# A nanobody against an SCP-2 sterol transfer family protein

Let's begin with the surface our nanobody covers. On the target, an SCP-2 sterol transfer family protein from Alphaproteobacteria, a leucine-bearing helix lies beside a strand and loops that offer backbone hydrogen bonds and charged side chains.

Here is the target: MKELRCILFTDLEVLAAILDRRRKLNEPLPDGQVTGLRLEMSQGTRCTLLIDGGKHSLTIPEAELQAALLAHCMTKKVPLPAEADKSVYLIRGRATLMMTMNFNKSARLVSMVEERADSLPH

And here is the starting nanobody: QLQLVESGGGLVQAGGSLRLSCTASGSTNVMGWFRQGPGKEREFVASINRNGDIIYYADSVKGRFTISRDNAKNTLYLQMNSLKSEDTAVYYCAASTNIYLVGPVWGKGTRVTVSS

Predicted complex (target, then binder):
């Protein structure tokens, strides 16, 4: 039995998450007005911030985007089960944190056994 | 539900001037102007924060256009001088309740045509 939870983010929530994380890392955005946020799926989910209508742009790679969204959830006290598989997708143009829980099997035990036997085809 | 109504568009000769207005139905923070020319994507023109002390312009309009606001009237202005045919577009007002123009409320637009 599996449970799937989806957390949908508005573009403003995505921006806030990125800015909060970058502030903590002392990596601020370029000077100017943020006028756009584009989300694309191309070998992962990427976010591009447009400054002054695209005079500057900043691409946020998937790992940074995911870390920012997870940190935002923690700040908002949204439950993040440690055992859930987590990934970021686009659903109808919105950034979506997807979490999958497997209740019927220890997927971790199965994965560890498969790793030990990785030299043999089955 | 915030609503925005633009006015002041029209036909003008190159080198001329127009003043656009946008009236908001309620309180706003950052407001801005965008425009969409024939066969083009919507592009940023200018933005102004609530206090009027942080202003940004697109390079293509800097020095020719002036953005301003009157918070007592909930009204945003765009003074457009030295107009060029490239300025021909539908001009859209945008407003947000935060300090960014990501996911703003949009007006219906007002058409500006610059004849050569």
């Amino acid at each position: 039995m599996k449970e799937l939870r989806c957390i949908l983010f508005t573009d403003l929530e995505v921006l806030a998450a990125i800015l909060d994380r970058r502030r903590k890392l002392n990596e601020p955005l370029p000077d100017g007005q943020v006028t756009g946020l584009r989300l694309e799926m191309s070998q992962g989910t990427r976010c591009t911030l447009l400054i002054d209508g695209g005079k500057h742009s900043l691409t946020i790679p998937e790992a940074e985007l995911q870390a920012a969204l997870l940190a935002h959830c923690m700040t908002k006290k949204v439950p993040l089960p440690a055992e859930a598989d987590k990934s970021v997708y686009l659903i109808r143009g919105r950034a979506t944190l997807m979490m999958t829980m497997n209740f019927n099997k220890s997927a971790r035990l199965v994965s560890m056994v498969e790793e030990r036997a990785d030299s043999l085809p089955h | 539900q915030l609503q925005l109504v633009e006015s002041g568009g029209g036909l003008v000769q190159a080198g001329g001037s127009l003043r656009l207005s946008c009236t908001a139905s309620g309180s706003t923070n950052v407001m801005g102007w965008f425009r969409q020319g024939p066969g083009k994507e919507r592009e940023f023109v200018a933005s102004i924060n609530r206090n009027g002390d942080i202003i940004y312009y697109a390079d293509s309009v800097k020095g020719r256009f002036t953005i301003s606001r009157d918070n007592a009237k909930n009204t945003l202005y765009l003074q457009m001088n030295s107009l060029k045919s490239e300025d021909t577009a539908v001009y859209y007002c945008a407003a947000s309740t935060n300090i960014y123009l990501v996911g703003p409320v949009w007006g219906k637009g007002t058409r500006v045509t610059v004849s050569s």

Numbering runs sequentially along each chain, without an antibody scheme. Every structure and outcome comes from computing and comparing predicted interfaces, and none is measured.

At the outset, the binder's third hypervariable loop, CDR3, lays residues 98 to 102 against the helix and the target's Gln33 to Gly36 stretch. Binder Tyr56, in the CDR2 region, meets target Gly32 and Gln33, while binder Glu41 and Asp59 form salt bridges with target Arg38 and Lys55, respectively. Each round makes substitutions in the current lead, our best design so far, and is judged against it.

## Round 1: Ile54Tyr

We start in CDR2 with Ile54Tyr, which underperforms in silico. The isoleucine has no consistent partner on the target, and the variant cannot be placed reliably, so the contacts don't explain the result.

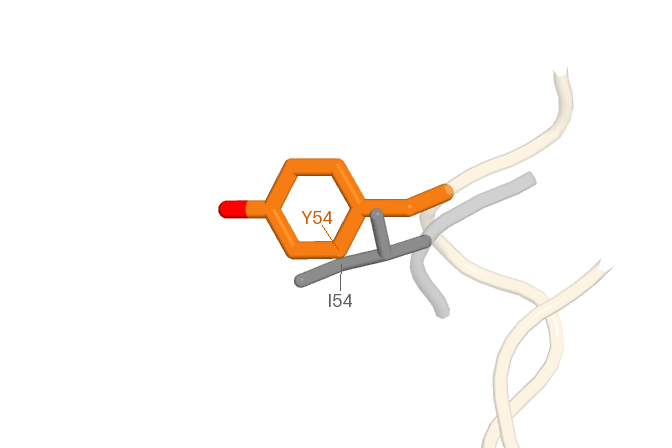
Ile54Tyr, with the old side chain gray and the new one orange; target residues, blue in other close-ups, are too distant to draw. The close-ups each come from a single predicted structure, whose polar contacts are dashed; the text counts only contacts that most of the models share.

## Round 2: Tyr56Lys

Nearby, Tyr56Lys comes out far behind in the prediction. The ring that rests against target Gly32 and Gln33 is gone, and the model settles on no clear arrangement. A long, positively charged side chain may fit poorly here.

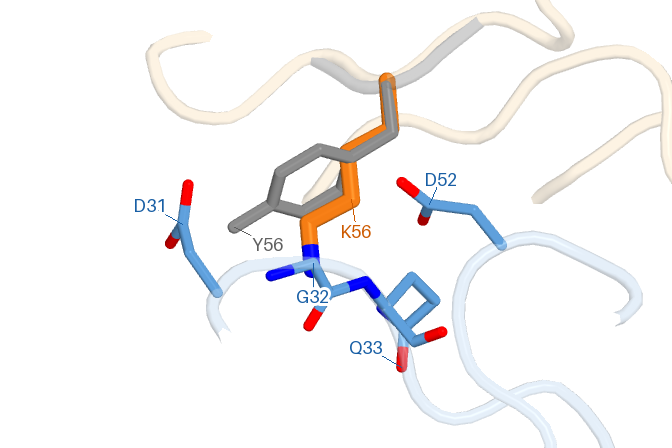
Tyr56Lys laid onto the earlier pose, near target Asp31, Gly32, Gln33 and Asp52.

## Round 3: Tyr56Thr/Ile99Arg

Next comes Tyr56Thr/Ile99Arg, which outperforms the starting design in silico and becomes the current lead. Binder position 56 trades target Gly32 and Gln33 for Asp52, while Arg99 keeps the backbone hydrogen bond to target Gln33.

Elsewhere, binder Tyr57 gains a backbone hydrogen bond to target Lys55, and binder Val102 reaches target Leu37. Target Thr35 gains contact with binder Leu101 and loses binder Phe34. The smaller threonine may let the surfaces settle together, but we can't credit either substitution alone.

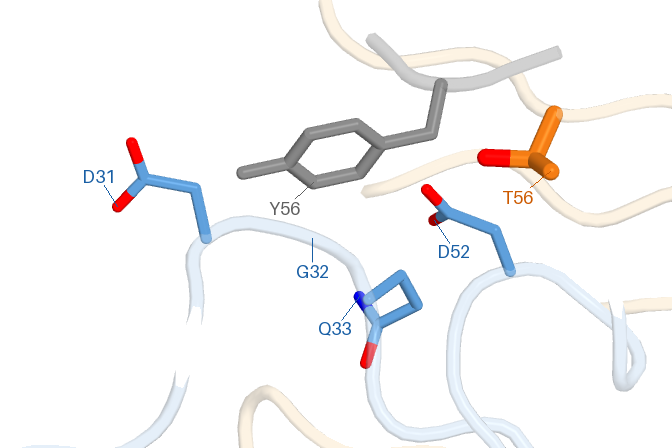
Tyr56Thr with target Asp31, Gly32, Gln33 and Asp52.

## Round 4: Tyr100Ala/Leu101Gln

In CDR3, Tyr100Ala/Leu101Gln is predicted to destabilize the complex greatly. In the current lead, Tyr100 lies against target Leu15, Leu19 and Val34, while Leu101 touches target Thr35 and pairs its backbone with that of Val34. The variant has no dependable placement, plausibly because so much hydrophobic surface is removed.

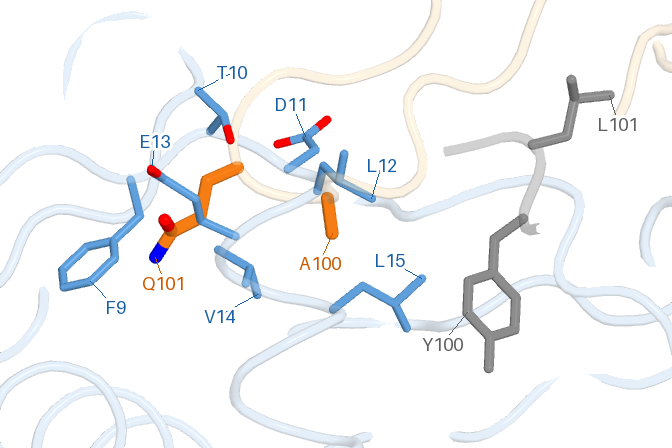
Tyr100Ala/Leu101Gln laid onto the earlier pose, with target residues Phe9 through Leu15.

## Round 5: Ile54Tyr

Now Ile54Tyr returns, alongside Thr56 and Arg99, and comes out ahead in the prediction, so we carry it forward. Where isoleucine makes no lasting contact, tyrosine lies against target Gln33 and Asp52 and hydrogen-bonds to the latter. Binder Thr56 also gains a hydrogen bond to that aspartate.

Notice that this reverses round 1. Perhaps removing the ring at position 56 leaves room for one at 54, although Arg99 also distinguishes the two backgrounds.

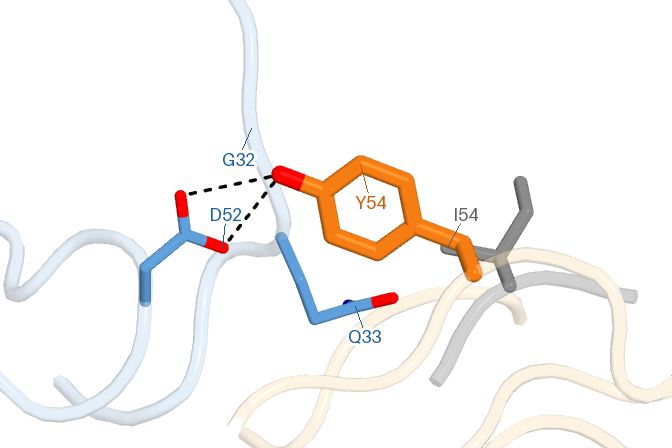
Ile54Tyr with target Gly32, Gln33 and Asp52.

## Round 6: Val102Lys

With Val102Lys, the nanobody is far less likely to bind, by the model. Valine nestles among target Asp11, Leu15, Gly36 and Leu37, whereas the lysine variant finds no convincing position. You might hope for a salt bridge to Asp11, but the site is probably too tight and nonpolar for lysine.

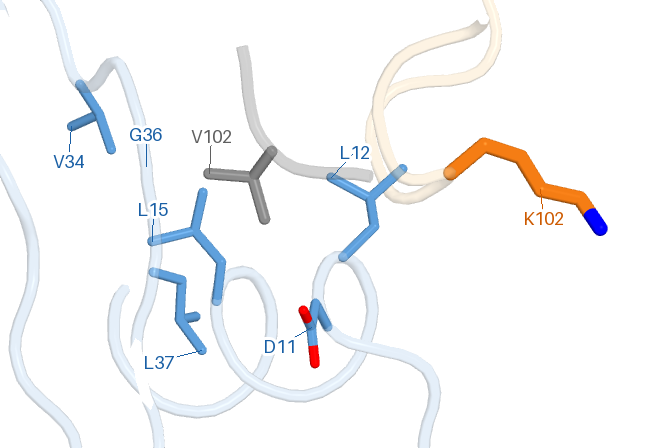
Val102Lys laid onto the earlier pose, among target Asp11, Leu12, Leu15, Val34, Gly36 and Leu37.

## Round 7: Tyr54Glu/Val102Met

Changing both loops, Tyr54Glu/Val102Met underperforms by a wide margin in silico. The binder docks differently: position 54 leaves target Gln33 and Asp52 for a salt bridge with Arg94, close to the like charge of target Glu13. Met102 holds none of valine's contacts. Repulsion from Asp52 and methionine's extra length could each disfavor the earlier arrangement.

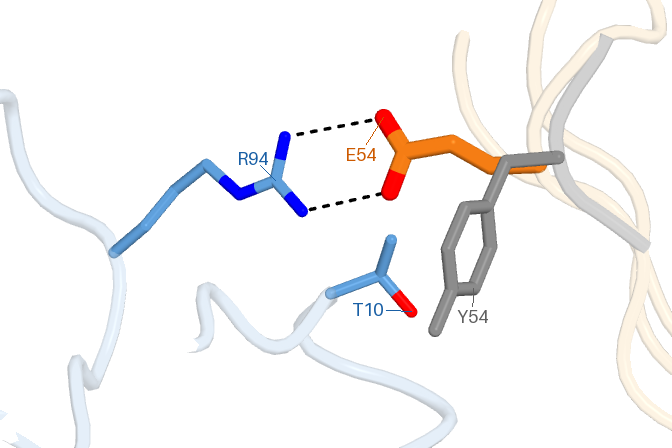
Tyr54Glu with target Thr10 and Arg94, the old binder laid onto the new pose.

## Round 8: Ser47Thr/Tyr100His

The pair Ser47Thr/Tyr100His falls far behind in the prediction. Binder Ser47, just before CDR2, only grazes target Gln33 and Thr35, while Tyr100 covers the hydrophobic patch around target Leu15. The model cannot seat this variant with confidence. A smaller, more polar histidine may cover that patch poorly, though the threonine could contribute too.

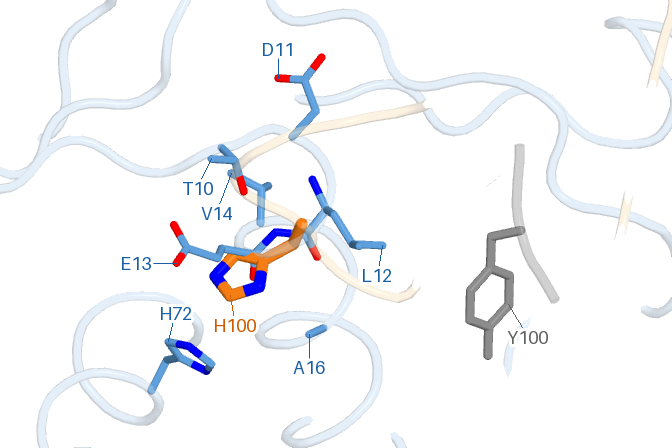
Tyr100His laid onto the earlier pose, near target Thr10 through Val14, Ala16 and His72.

## Round 9: Tyr100Asp

On its own, Tyr100Asp is predicted to destabilize the complex severely. The binder adopts another orientation, and aspartate has no regular contact to replace those with target Leu15, Leu19 and Val34. Burying a charge against such nonpolar residues is costly, which likely matters here.

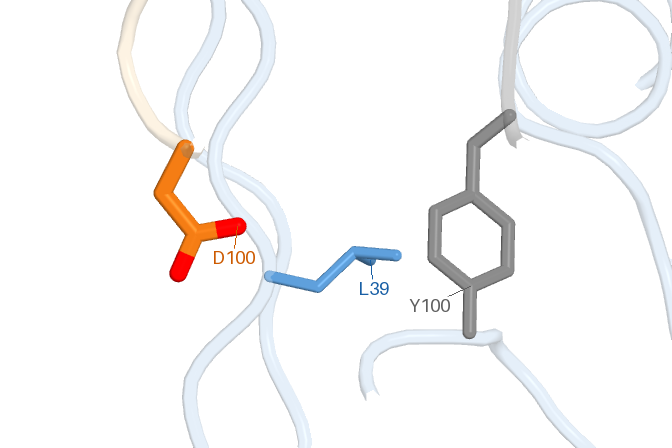
Tyr100Asp with target Leu39, the old binder laid onto the new pose.

## Round 10: Val30Ser

Over in CDR1, Val30Ser makes binding much less likely, by the model. Valine leans against target Gln33, and with serine the docking becomes uncertain. Valine's methyl groups may support that glutamine or help shape the binder's own loops.

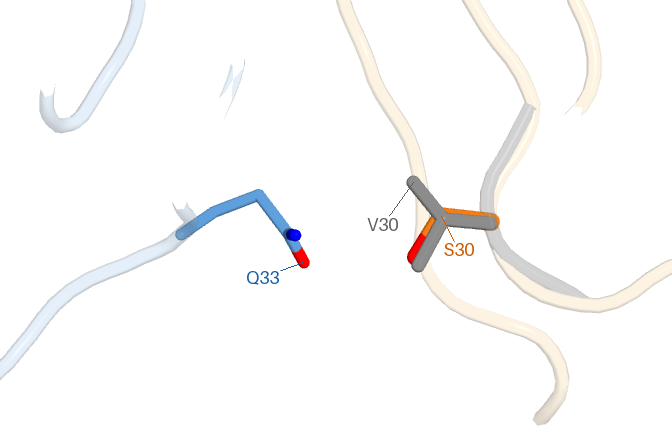
Val30Ser laid onto the earlier pose, beside target Gln33.

## Round 11: Arg99Leu/Leu101Gln

Back in CDR3, Arg99Leu/Leu101Gln heavily underperforms the current lead in silico. The original residues make backbone hydrogen bonds to target Gln33 and Val34. Their replacements could in principle do the same, yet no reliable complex emerges, suggesting that side chains matter too. As in round 4, the effect of Gln101 isn't isolated.

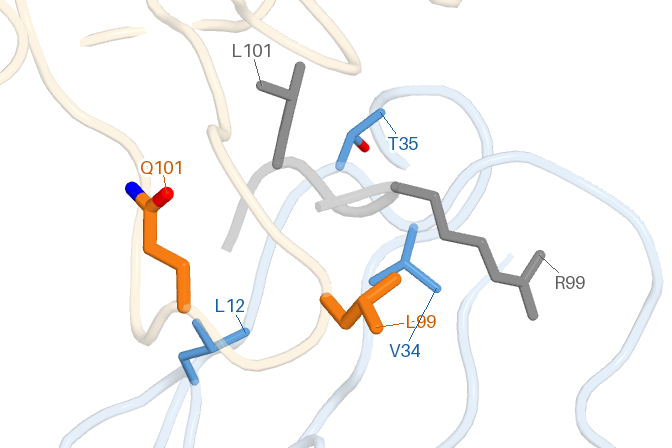
Arg99Leu/Leu101Gln laid onto the earlier pose, with target Leu12, Val34 and Thr35.

## Round 12: Thr56Arg

The prediction puts Thr56Arg far behind. Arginine replaces threonine's hydrogen bond to target Asp52 with a salt bridge, which sounds attractive. But the binder shifts: its Tyr54 loses both contact and hydrogen bond with Asp52, and its Val30 leaves target Gln33. The long side chain seems to gain its charge pair at its neighbors' expense.

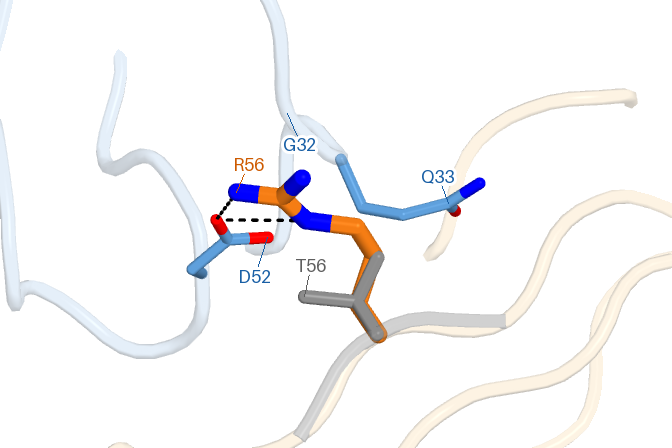
Thr56Arg with target Gly32, Gln33 and Asp52, the old binder laid onto the new pose.

## Round 13: Leu101Phe

Leu101Phe, from branched to aromatic, is predicted to destabilize the complex sharply. Leucine's contact with target Thr35 and backbone bond to Val34 give way to another docking, with phenylalanine against target Arg38, Thr48 and Leu50. Being hydrophobic is apparently not enough at this position; shape seems to count too.

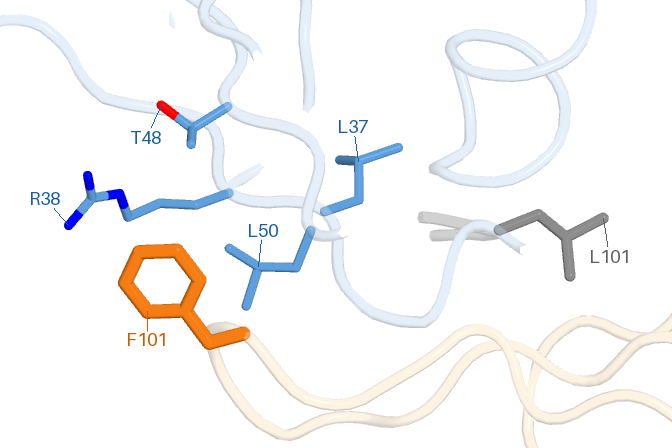
Leu101Phe with target Leu37, Arg38, Thr48 and Leu50, the old binder laid onto the new pose.

## Round 14: Tyr100Phe

Tyr100Phe removes a hydroxyl group, and the variant is far less likely to bind, by the model. The binder sits differently, its ring leaving target Leu15, Leu19 and Val34 and merely brushing Gly93. Tyr100 shows no hydrogen bond to the target, so the contacts don't tell us why the hydroxyl matters.

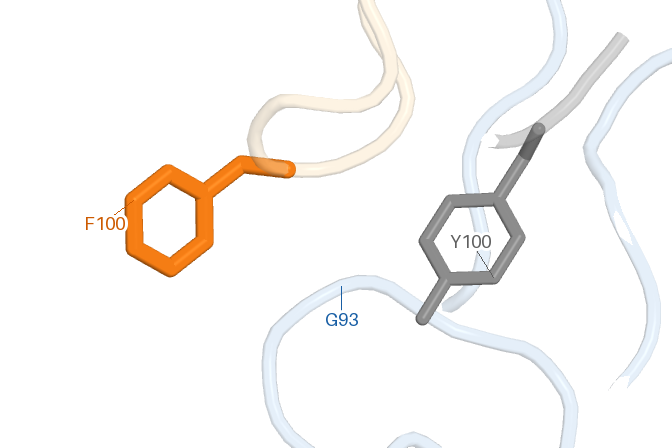
Tyr100Phe with target Gly93, the old binder laid onto the new pose.

## Round 15: Tyr54His/Val102Ser

In silico, Tyr54His/Val102Ser underperforms by a long way. The complex rearranges, and neither new residue keeps hold of the target. Histidine may fall short of target Asp52, and serine may be too polar beside target Leu15 and Leu37, but we can't separate their effects.

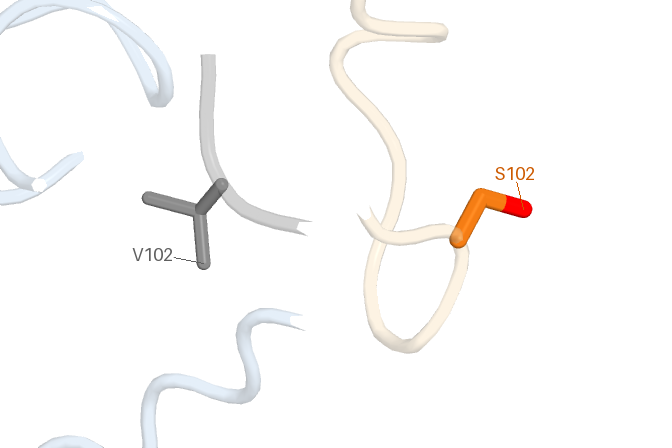
Val102Ser, the old binder laid onto the new pose, with no target residue near enough to draw.

## Round 16: Thr56Leu/Tyr100Pro

Thr56Leu/Tyr100Pro comes out far behind in the prediction, with no trustworthy placement. Leucine lacks threonine's hydroxyl for bonding to target Asp52, while proline removes the aromatic ring from the hydrophobic patch and constrains CDR3. Either could account for the result.

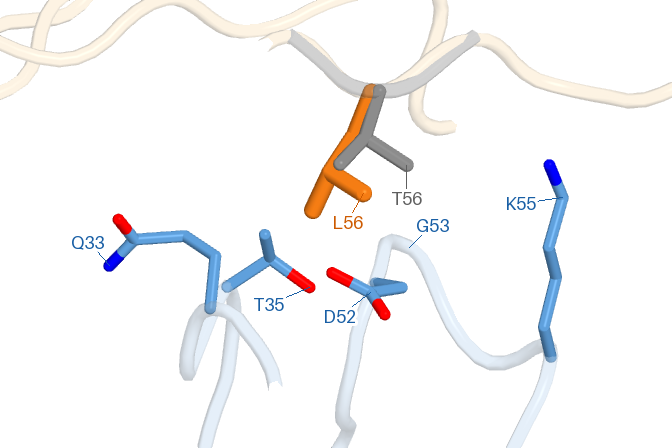
Thr56Leu laid onto the earlier pose, with target Gln33, Thr35, Asp52, Gly53 and Lys55.

## Ile54Tyr/Tyr56Thr/Ile99Arg

Our best design overall is the one from round 5, carrying Ile54Tyr/Tyr56Thr/Ile99Arg. It far outperforms the start in silico, and its interface is predicted with confidence.

Here is its sequence: QLQLVESGGGLVQAGGSLRLSCTASGSTNVMGWFRQGPGKEREFVASINRNGDYITYADSVKGRFTISRDNAKNTLYLQMNSLKSEDTAVYYCAASTNRYLVGPVWGKGTRVTVSS

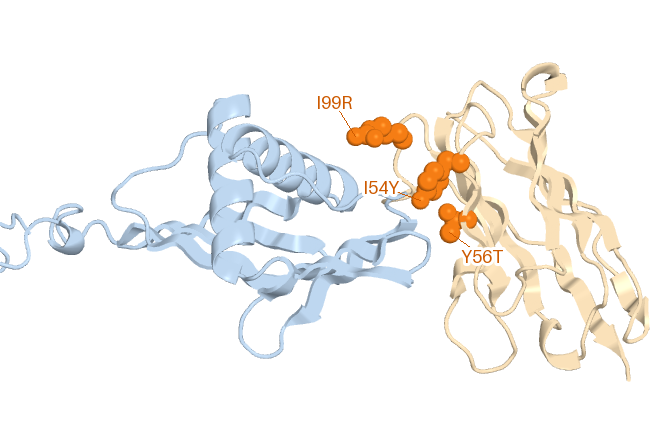
The whole final complex, target pale blue and binder pale orange, with side chains that differ from the start as orange spheres.

So what does this target want from a binder? In CDR3, the predictions favor tyrosine specifically at 100, over target Leu15, Leu19 and Val34. They favor leucine at 101, its backbone paired with target Val34, and a compact, nonpolar valine at 102. Position 99 bonds through the backbone with either isoleucine or arginine.

Around target Gln33 and Asp52, they favor binder Val30, together with a tyrosine at 54 and a small threonine at 56, both hydrogen-bonded to the aspartate.

They disfavor charge in the hydrophobic contacts at 100 and 102, phenylalanine at 100 or 101, serine at 30, and long, positive side chains at 56, even when a salt bridge is on offer.